User: What chemical problem does this site on the Nocardia minor tail protein pose for a nanobody?

Reply: It is mostly loops, mixing small, polar residues with a few charged and hydrophobic ones. A binder has to cover nonpolar surface while replacing the hydrogen bonds that polar groups otherwise make with water. All structures and binding changes here are computational predictions, not observations.

User: Here is the target: MPMIVVTGGESFQPSGMNKNGTQKLTGSWAEITGWTADTGNYPGSTLSGNGLRAQGSNPNASVNATLAFSGASGTGPTQQARILVNGTVVATGQQLIGASGTLTASATVALSEGDVVTVQAFGTAQLSGWESTISAAGSHVRIT

And the starting nanobody: EVQLVESGGGLVQAGGSLRLSCVASGIIISDYKMAWYRQPPGNERDWVATIKGDISLYADSVKGRFTVSRDNAKNTLYLQMNSLEPEDTATYYCWDSDEVIWGQGTLVTVSS

Backbone model:
């Protein structure tokens, strides 16, 4: 079987990471940190800094980010998340209004072996410093 | 290990008052943003009130009727609820900013 036709980076495997610890949002887009590779459910998963590394190549990879938030105070607090691949924004999720809930962002993108997926979020609040907090429970990223 | 335990809920007629308590262990509550939330039956959790340092904020629906406070010697957060309305019926939850811990909740039922 010719190696040049169908191999080399074609072996795509799903990957995942889960958030450790909490992270308070600010009024500016900030990278979400404190991740652990979910090798139990997604064997082979690795991180690059605060990003999940793609395993293999897929021209139509599904990337999903989920961030559980709570603790925003005041009237009309907002929160929003977005997905980046190698530092470029590829999807921005719906803005949510409220003191608690679940942020999502989803993209279908071409990924190559070793591409790095990161997540950013921001929140607003009536007073600076009173923005919502991302919890570890319920917060994760999946490449499938 | 942080724990928050709410108490003080019950059945009360409209116009009445209740004081809820949240006893904390594993944190010193004066160091953190603390809040009350409520979940009406069949609905999402709504923010009620937050205290951080000397500043308190309230949801518009409870301003002038509810007061959040704390007793640092007892490591306890309070919610004084006056002029209760049927719309205040909910399970009330204490929240802390350190590890994003919720209590188990205390039910308040306001009858007409």
């Amino acid at each position: 079987m010719p190696m040049i036709v169908v191999t080399g980076g074609e072996s795509f495997q799903p990957s995942g990471m889960n958030k450790n610890g909490t992270q308070k949002l600010t009024g500016s887009w900030a990278e979400i940190t404190g991740w652990t590779a979910d090798t139990g459910n997604y064997p082979g998963s690795t991180l690059s800094g605060n990003g999940l590394r793609a395993q293999g190549s897929n021209p139509n990879a599904s990337v999903n980010a989920t961030l559980a938030f709570s603790g925003a105070s005041g009237t009309g607090p907002t929160q929003q998340a977005r997905i980046l691949v190698n530092g470029t924004v590829v999807a921005t999720g719906q803005q949510l209004i409220g003191a608690s809930g679940t942020l999502t962002a989803s993209a279908t993108v071409a990924l190559s072996e070793g591409d790095v997926v990161t997540v950013q979020a921001f929140g607003t609040a009536q007073l600076s410093g009173w923005e919502s907090t991302i919890s570890a429970a319920g917060s994760h990223v999946r490449i499938t | 290990e942080v724990q928050l335990v709410e108490s003080g809920g019950g059945l009360v007629q409209a116009g009445g008052s209740l004081r809820l308590s949240c006893v904390a262990s594993g944190i010193i509550i004066s160091d953190y943003k603390m809040a009350w939330y409520r979940q009406p039956p069949g609905n999402e959790r709504d923010w009620v009130a937050t205290i951080k340092g000397d500043i308190s904020l309230y949801a518009d629906s409870v301003k002038g009727r509810f007061t959040v406070s704390r007793d640092n010697a007892k490591n306890t957060l309070y919610l004084q609820m006056n002029s209760l309305e049927p719309e205040d019926t909910a399970t009330y939850y204490c929240w802390d900013s350190d590890e994003v811990i919720w209590g188990q909740g205390t039910l308040v039922t306001v009858s007409s």

Reply: Numbering runs sequentially along each chain, not by an antibody scheme. Each variant is built on, and compared with, the best design so far, the template. The starting template has no reliably predicted placement on the target.

User: Is L to Y at position 57, in the binder's CDR2, predicted to be beneficial, detrimental or neutral?

Reply: Detrimental. Neither version is placed reliably, so contacts cannot explain the predicted loss. L57 stays.

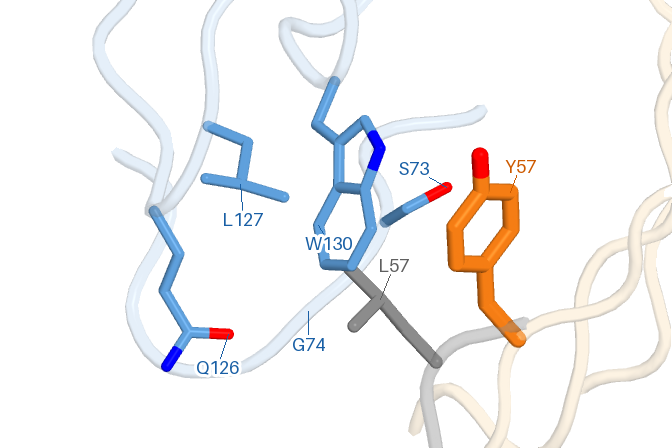
L to Y at position 57, with the old side chain gray, the new one orange, and target residues including Q126, L127 and W130 blue. Throughout, dashed lines are the polar contacts of just the one model drawn; the text follows the consensus of the predictions, so the two can differ.

User: Which way does predicted affinity move with V to A at position 100, in CDR3?

Reply: Upward. The binder now settles into a defined position, with A100 against target T133. A lone methyl group may fit where branched valine is awkward. This variant becomes the template.

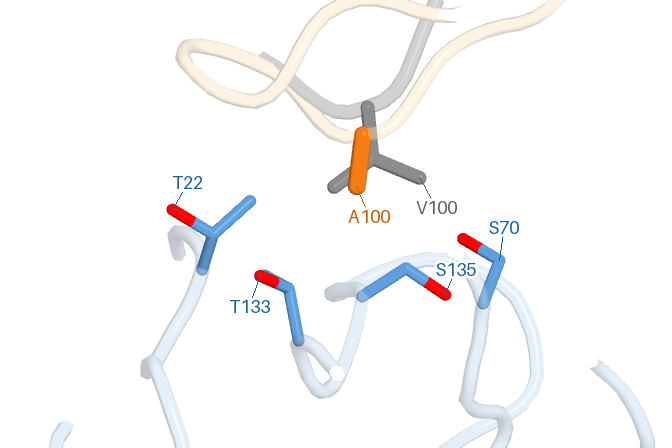
V to A at position 100, near target T22, S70, T133 and S135.

User: Should T to I at position 50, in CDR2, let the binder engage more strongly?

Reply: No, less strongly, by prediction. T50 hydrogen-bonds to target S73 and rests against both it and W130. With isoleucine, the placement becomes uncertain. It lacks the hydroxyl and is larger, and either could matter. T50 stays for now.

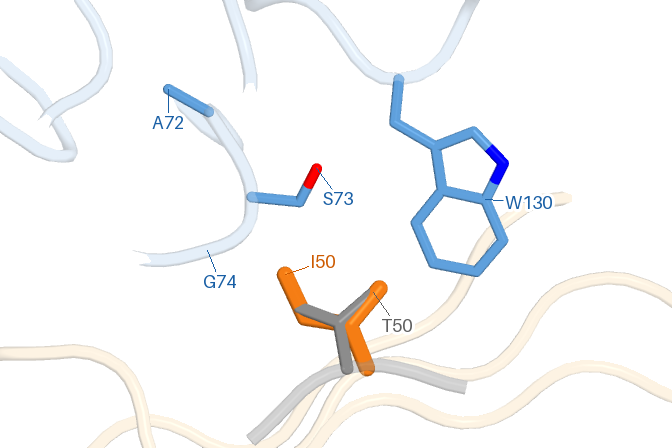
T to I at position 50, near target S73 and W130.

User: Does A to Y at position 100 strengthen predicted binding?

Reply: No, it gets much weaker. Alanine's contact with target T133 gives way to an unresolved interface. The ring plausibly needs more room than this spot offers, so A100 stays.

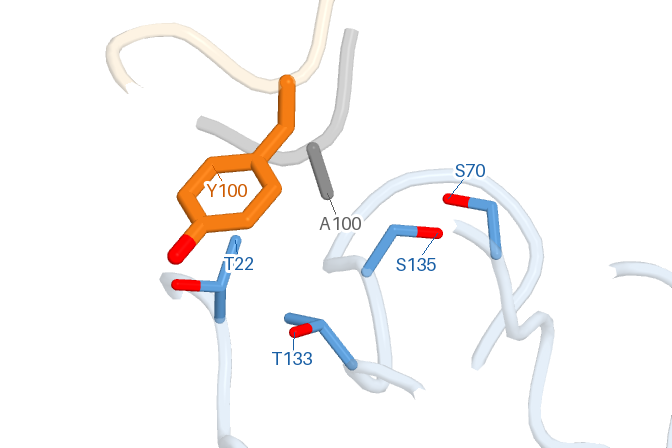
A to Y at position 100, near target T22, S70, T133 and S135.

User: What label does the prediction give I to P at position 51, in CDR2?

Reply: Strongly detrimental. I51 only grazes target W130, yet the variant has no dependable placement. Proline removes a backbone hydrogen-bond donor and restricts the chain, so it may distort CDR2. The template keeps I51.

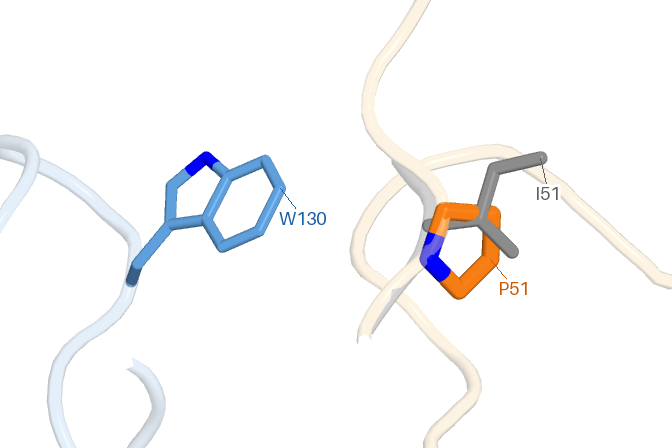
I to P at position 51, laid onto the template's pose, near target W130.

User: Where does computed affinity go with T to G at position 50 plus S to E at position 97, in CDR3?

Reply: Upward. G50 gives up the hydrogen bond to target S73 and merely brushes W130. Where S97 had no lasting contact, E97 lies against target K24 and forms a salt bridge. Binder K52 gains a hydrogen bond to the target's G129 backbone, and binder Y37 switches its backbone partner from target A72 to A99. Charge pairing and extra room may both help, but neither change can be credited alone. Both enter the template.

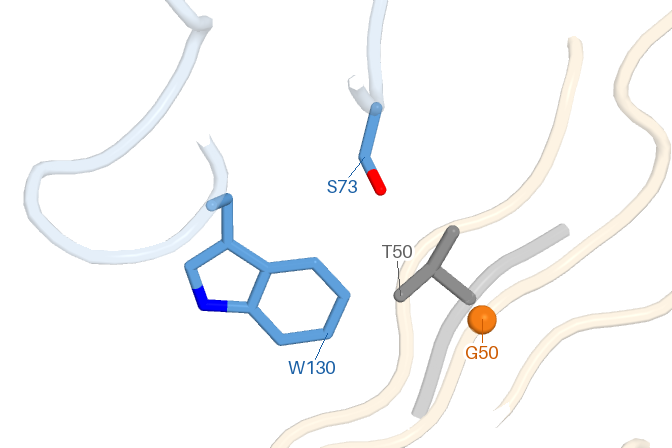
T to G at position 50, near target S73 and W130.

User: Is E to T at position 97 expected to give stronger engagement?

Reply: No, the predicted engagement is far weaker. Threonine is short and neutral, so it cannot reproduce the salt bridge to target K24, and the binder's position becomes unclear. That suggests glutamate's reach or charge matters. E97 stays.

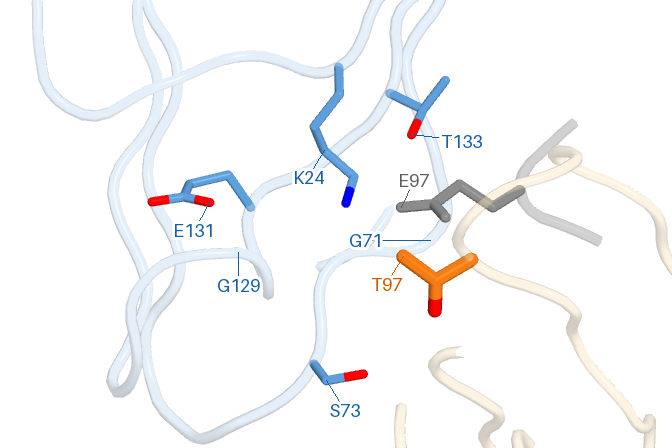
E to T at position 97, near target K24, G129, E131 and T133.

User: Do I to M at position 51 and L to I at position 57 together strengthen modelled binding?

Reply: No, it weakens. M51 skims target W130 just as isoleucine does. L57 nestles against target Q126, L127 and W130, whereas I57 meets S73 and W130. Branching nearer the backbone may cost it that reach, though methionine could share the blame. Neither is kept.

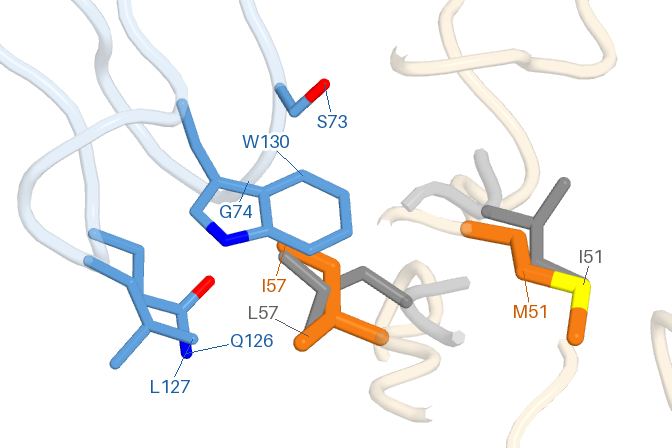
L to I at position 57 and I to M at position 51, near target S73, Q126, L127 and W130.

User: How would you label the predicted effect of L to K at position 57?

Reply: Strongly detrimental. Leucine's fit against target Q126, L127 and W130 is replaced by an uncertain placement. A charged amine probably suits this largely nonpolar patch poorly. L57 stays.

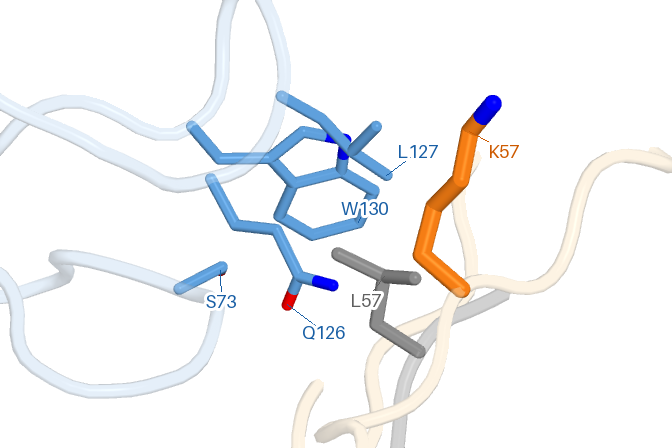
L to K at position 57, near target Q126, L127 and W130.

User: Which direction does predicted affinity take with K to W at both position 33, in CDR1, and position 52, in CDR2?

Reply: Sharply downward. K33 hydrogen-bonds to the backbone of target G71, W130 and E131, and K52 to that of G129. Both lie along W130. The variant has no trustworthy placement, even though it removes the like-charge pairing of binder K52 with target K24. Rigid rings probably cannot imitate flexible amines reaching for carbonyls, although the two changes cannot be separated. Both lysines stay.

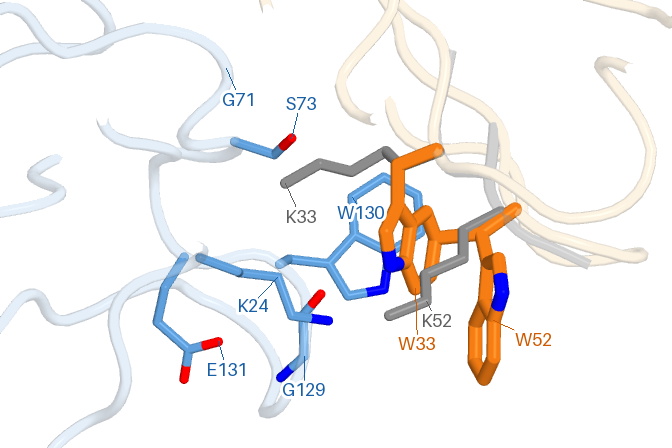
K to W at positions 33 and 52, laid onto the template's pose, near target K24, G71, G129, W130 and E131.

User: Will I to L at position 55, in CDR2, with A to I at position 100, tighten the modelled engagement?

Reply: No, it becomes much looser. I55 touches target L127 and W130, while L55 keeps only W130. I100 adds target T22 to alanine's current partners, T133 and S135, but binder W102 loses target S70. Crowding at 100 would fit the valine and tyrosine results, though position 55 may contribute too. Neither is kept.

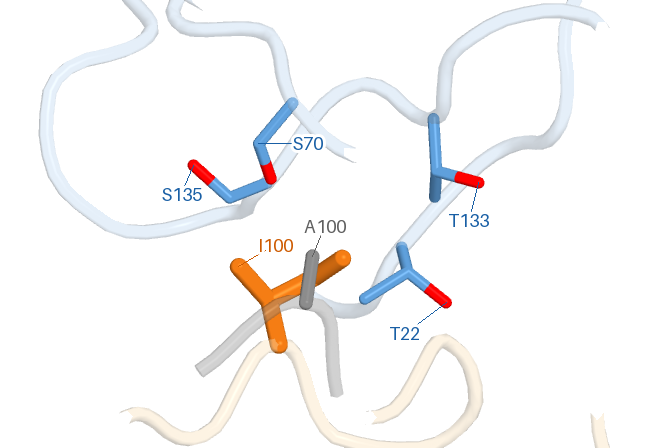
A to I at position 100, near target T22, S70, T133 and S135.

User: Does I to Y at position 51 strengthen predicted binding?

Reply: No, it weakens greatly, and the placement is no longer reliable. Isoleucine's faint contact with target W130 hardly explains that. As with proline, the cause may lie in the shape of CDR2 itself. I51 stays.

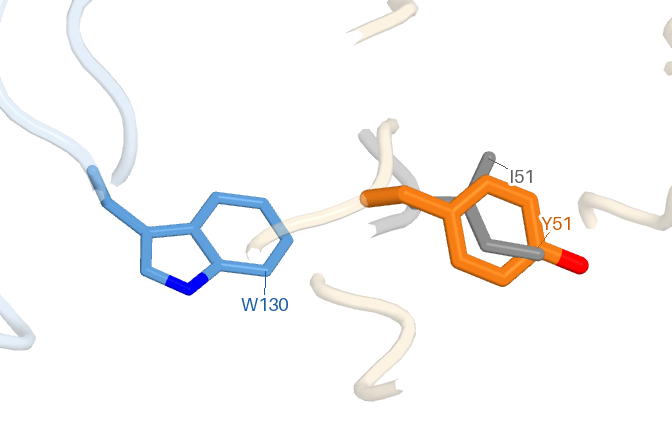
I to Y at position 51, laid onto the template's pose, near target W130.

User: Is W to S at position 95, in CDR3, beneficial, detrimental or neutral in the prediction?

Reply: Strongly detrimental. W95 hydrogen-bonds to target S70 and covers S70, G71 and T133, while serine makes no lasting contact. Binder E97 picks up target G71, S73 and T133, but binder Y37 loses its bond to target A99, and binder A100 leaves T133. The indole's broad face and donor group seem hard to replace. W95 stays.

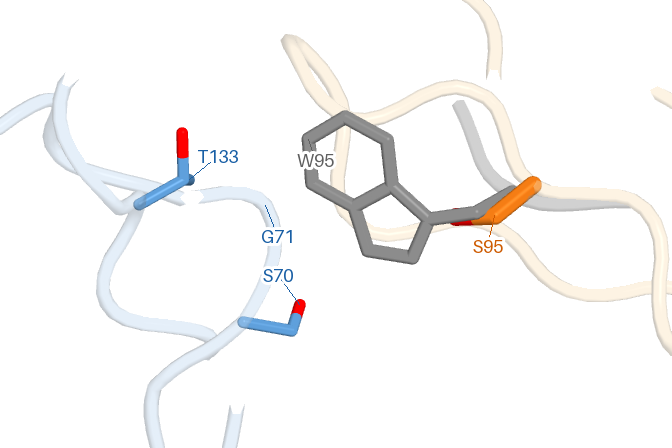
W to S at position 95, near target S70, G71 and T133.

User: Which way does computed affinity move with M to I at position 34, in CDR1?

Reply: Upward. Neither side chain holds a contact with the target, so the effect is presumably indirect, perhaps through the nanobody's core. Binder W47 leaves target A99, gains W130 and hydrogen-bonds to Q126. Binder Y37 moves its backbone bond from target A99 to A72, and binder A100 loses target S135. I34 joins the template.

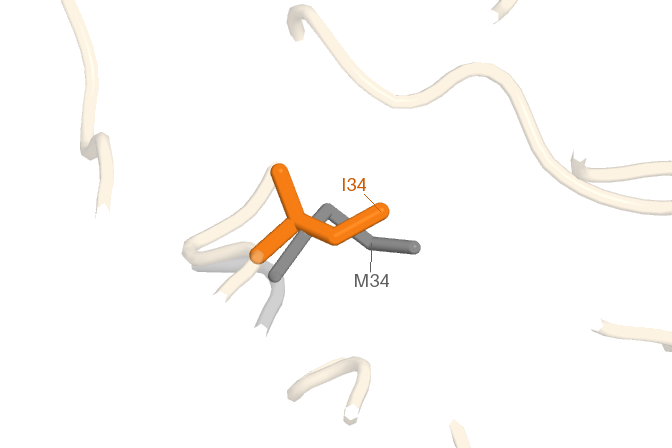
M to I at position 34, with no target residue close enough to draw.

User: Should K to T at position 52 with E to N at position 97 let the binder engage more strongly?

Reply: No, far less strongly, by prediction, and its placement becomes doubtful. Template K52 bonds to the target's G129 backbone and leans on W130. E97 now only grazes target T22, K24, G129 and T133, so a lost salt bridge is not a safe explanation. Shorter, neutral side chains may lack the necessary reach, but their effects cannot be separated. Neither is kept.

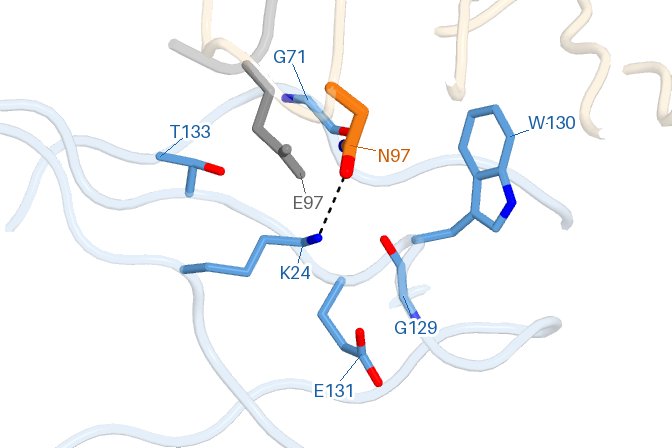
E to N at position 97, near target K24, G129, W130 and T133.

User: Does L to V at position 57 strengthen modelled binding?

Reply: No, it gets much weaker, with no dependable placement. Valine is hydrophobic but probably too short to span target Q126, L127 and W130. Together with the other replacements, this suggests that leucine's shape matters as well as its nonpolar character. L57 stays.

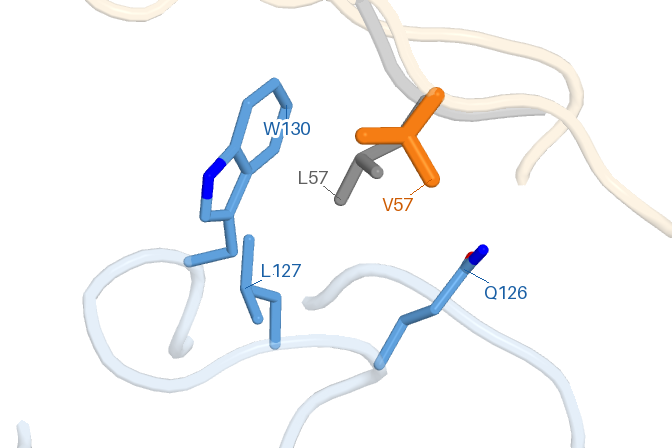
L to V at position 57, laid onto the template's pose, near target Q126, L127 and W130.

User: Which design comes out best overall?

Reply: The one carrying M to I at position 34, T to G at 50, S to E at 97 and V to A at 100. It is predicted to bind far better than the start, with a confidently modelled interface.

Its sequence is: EVQLVESGGGLVQAGGSLRLSCVASGIIISDYKIAWYRQPPGNERDWVAGIKGDISLYADSVKGRFTVSRDNAKNTLYLQMNSLEPEDTATYYCWDEDEAIWGQGTLVTVSS

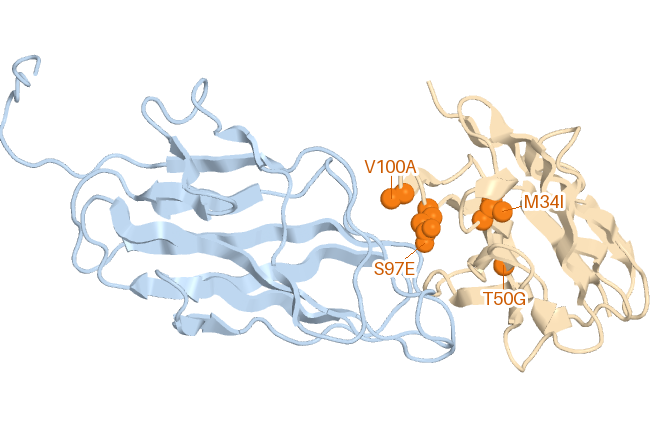
The whole final complex, with the target pale blue, the binder pale orange, and side chains that differ from the start as orange spheres.

User: So what does this target want from a binder?

Reply: The predictions favor surrounding target W130 with binder K33, W47, K52, I55 and L57, with the aliphatic pair at 55 and 57 also covering target L127. They favor long hydrogen-bond donors at 33 and 52 for the target's exposed backbone, and tryptophan at 95 across target S70, G71 and T133. Framework Y37, W47 and W102 add aromatic contacts, though none is varied here, and the backbones of binder Y58 and D98 bond to target Q126 and T22.

They also favor small alanine at 100, isoleucine at 34 and 51, probably for internal support, and glutamate at 97, although its salt bridge does not persist in the final model. Glycine at 50 is supported only alongside that glutamate. The things to avoid are bulk at 50 or 100, proline or tyrosine at 51, a charged or differently shaped side chain at 57, shrinking 95 or 97, and trading both lysines for rings.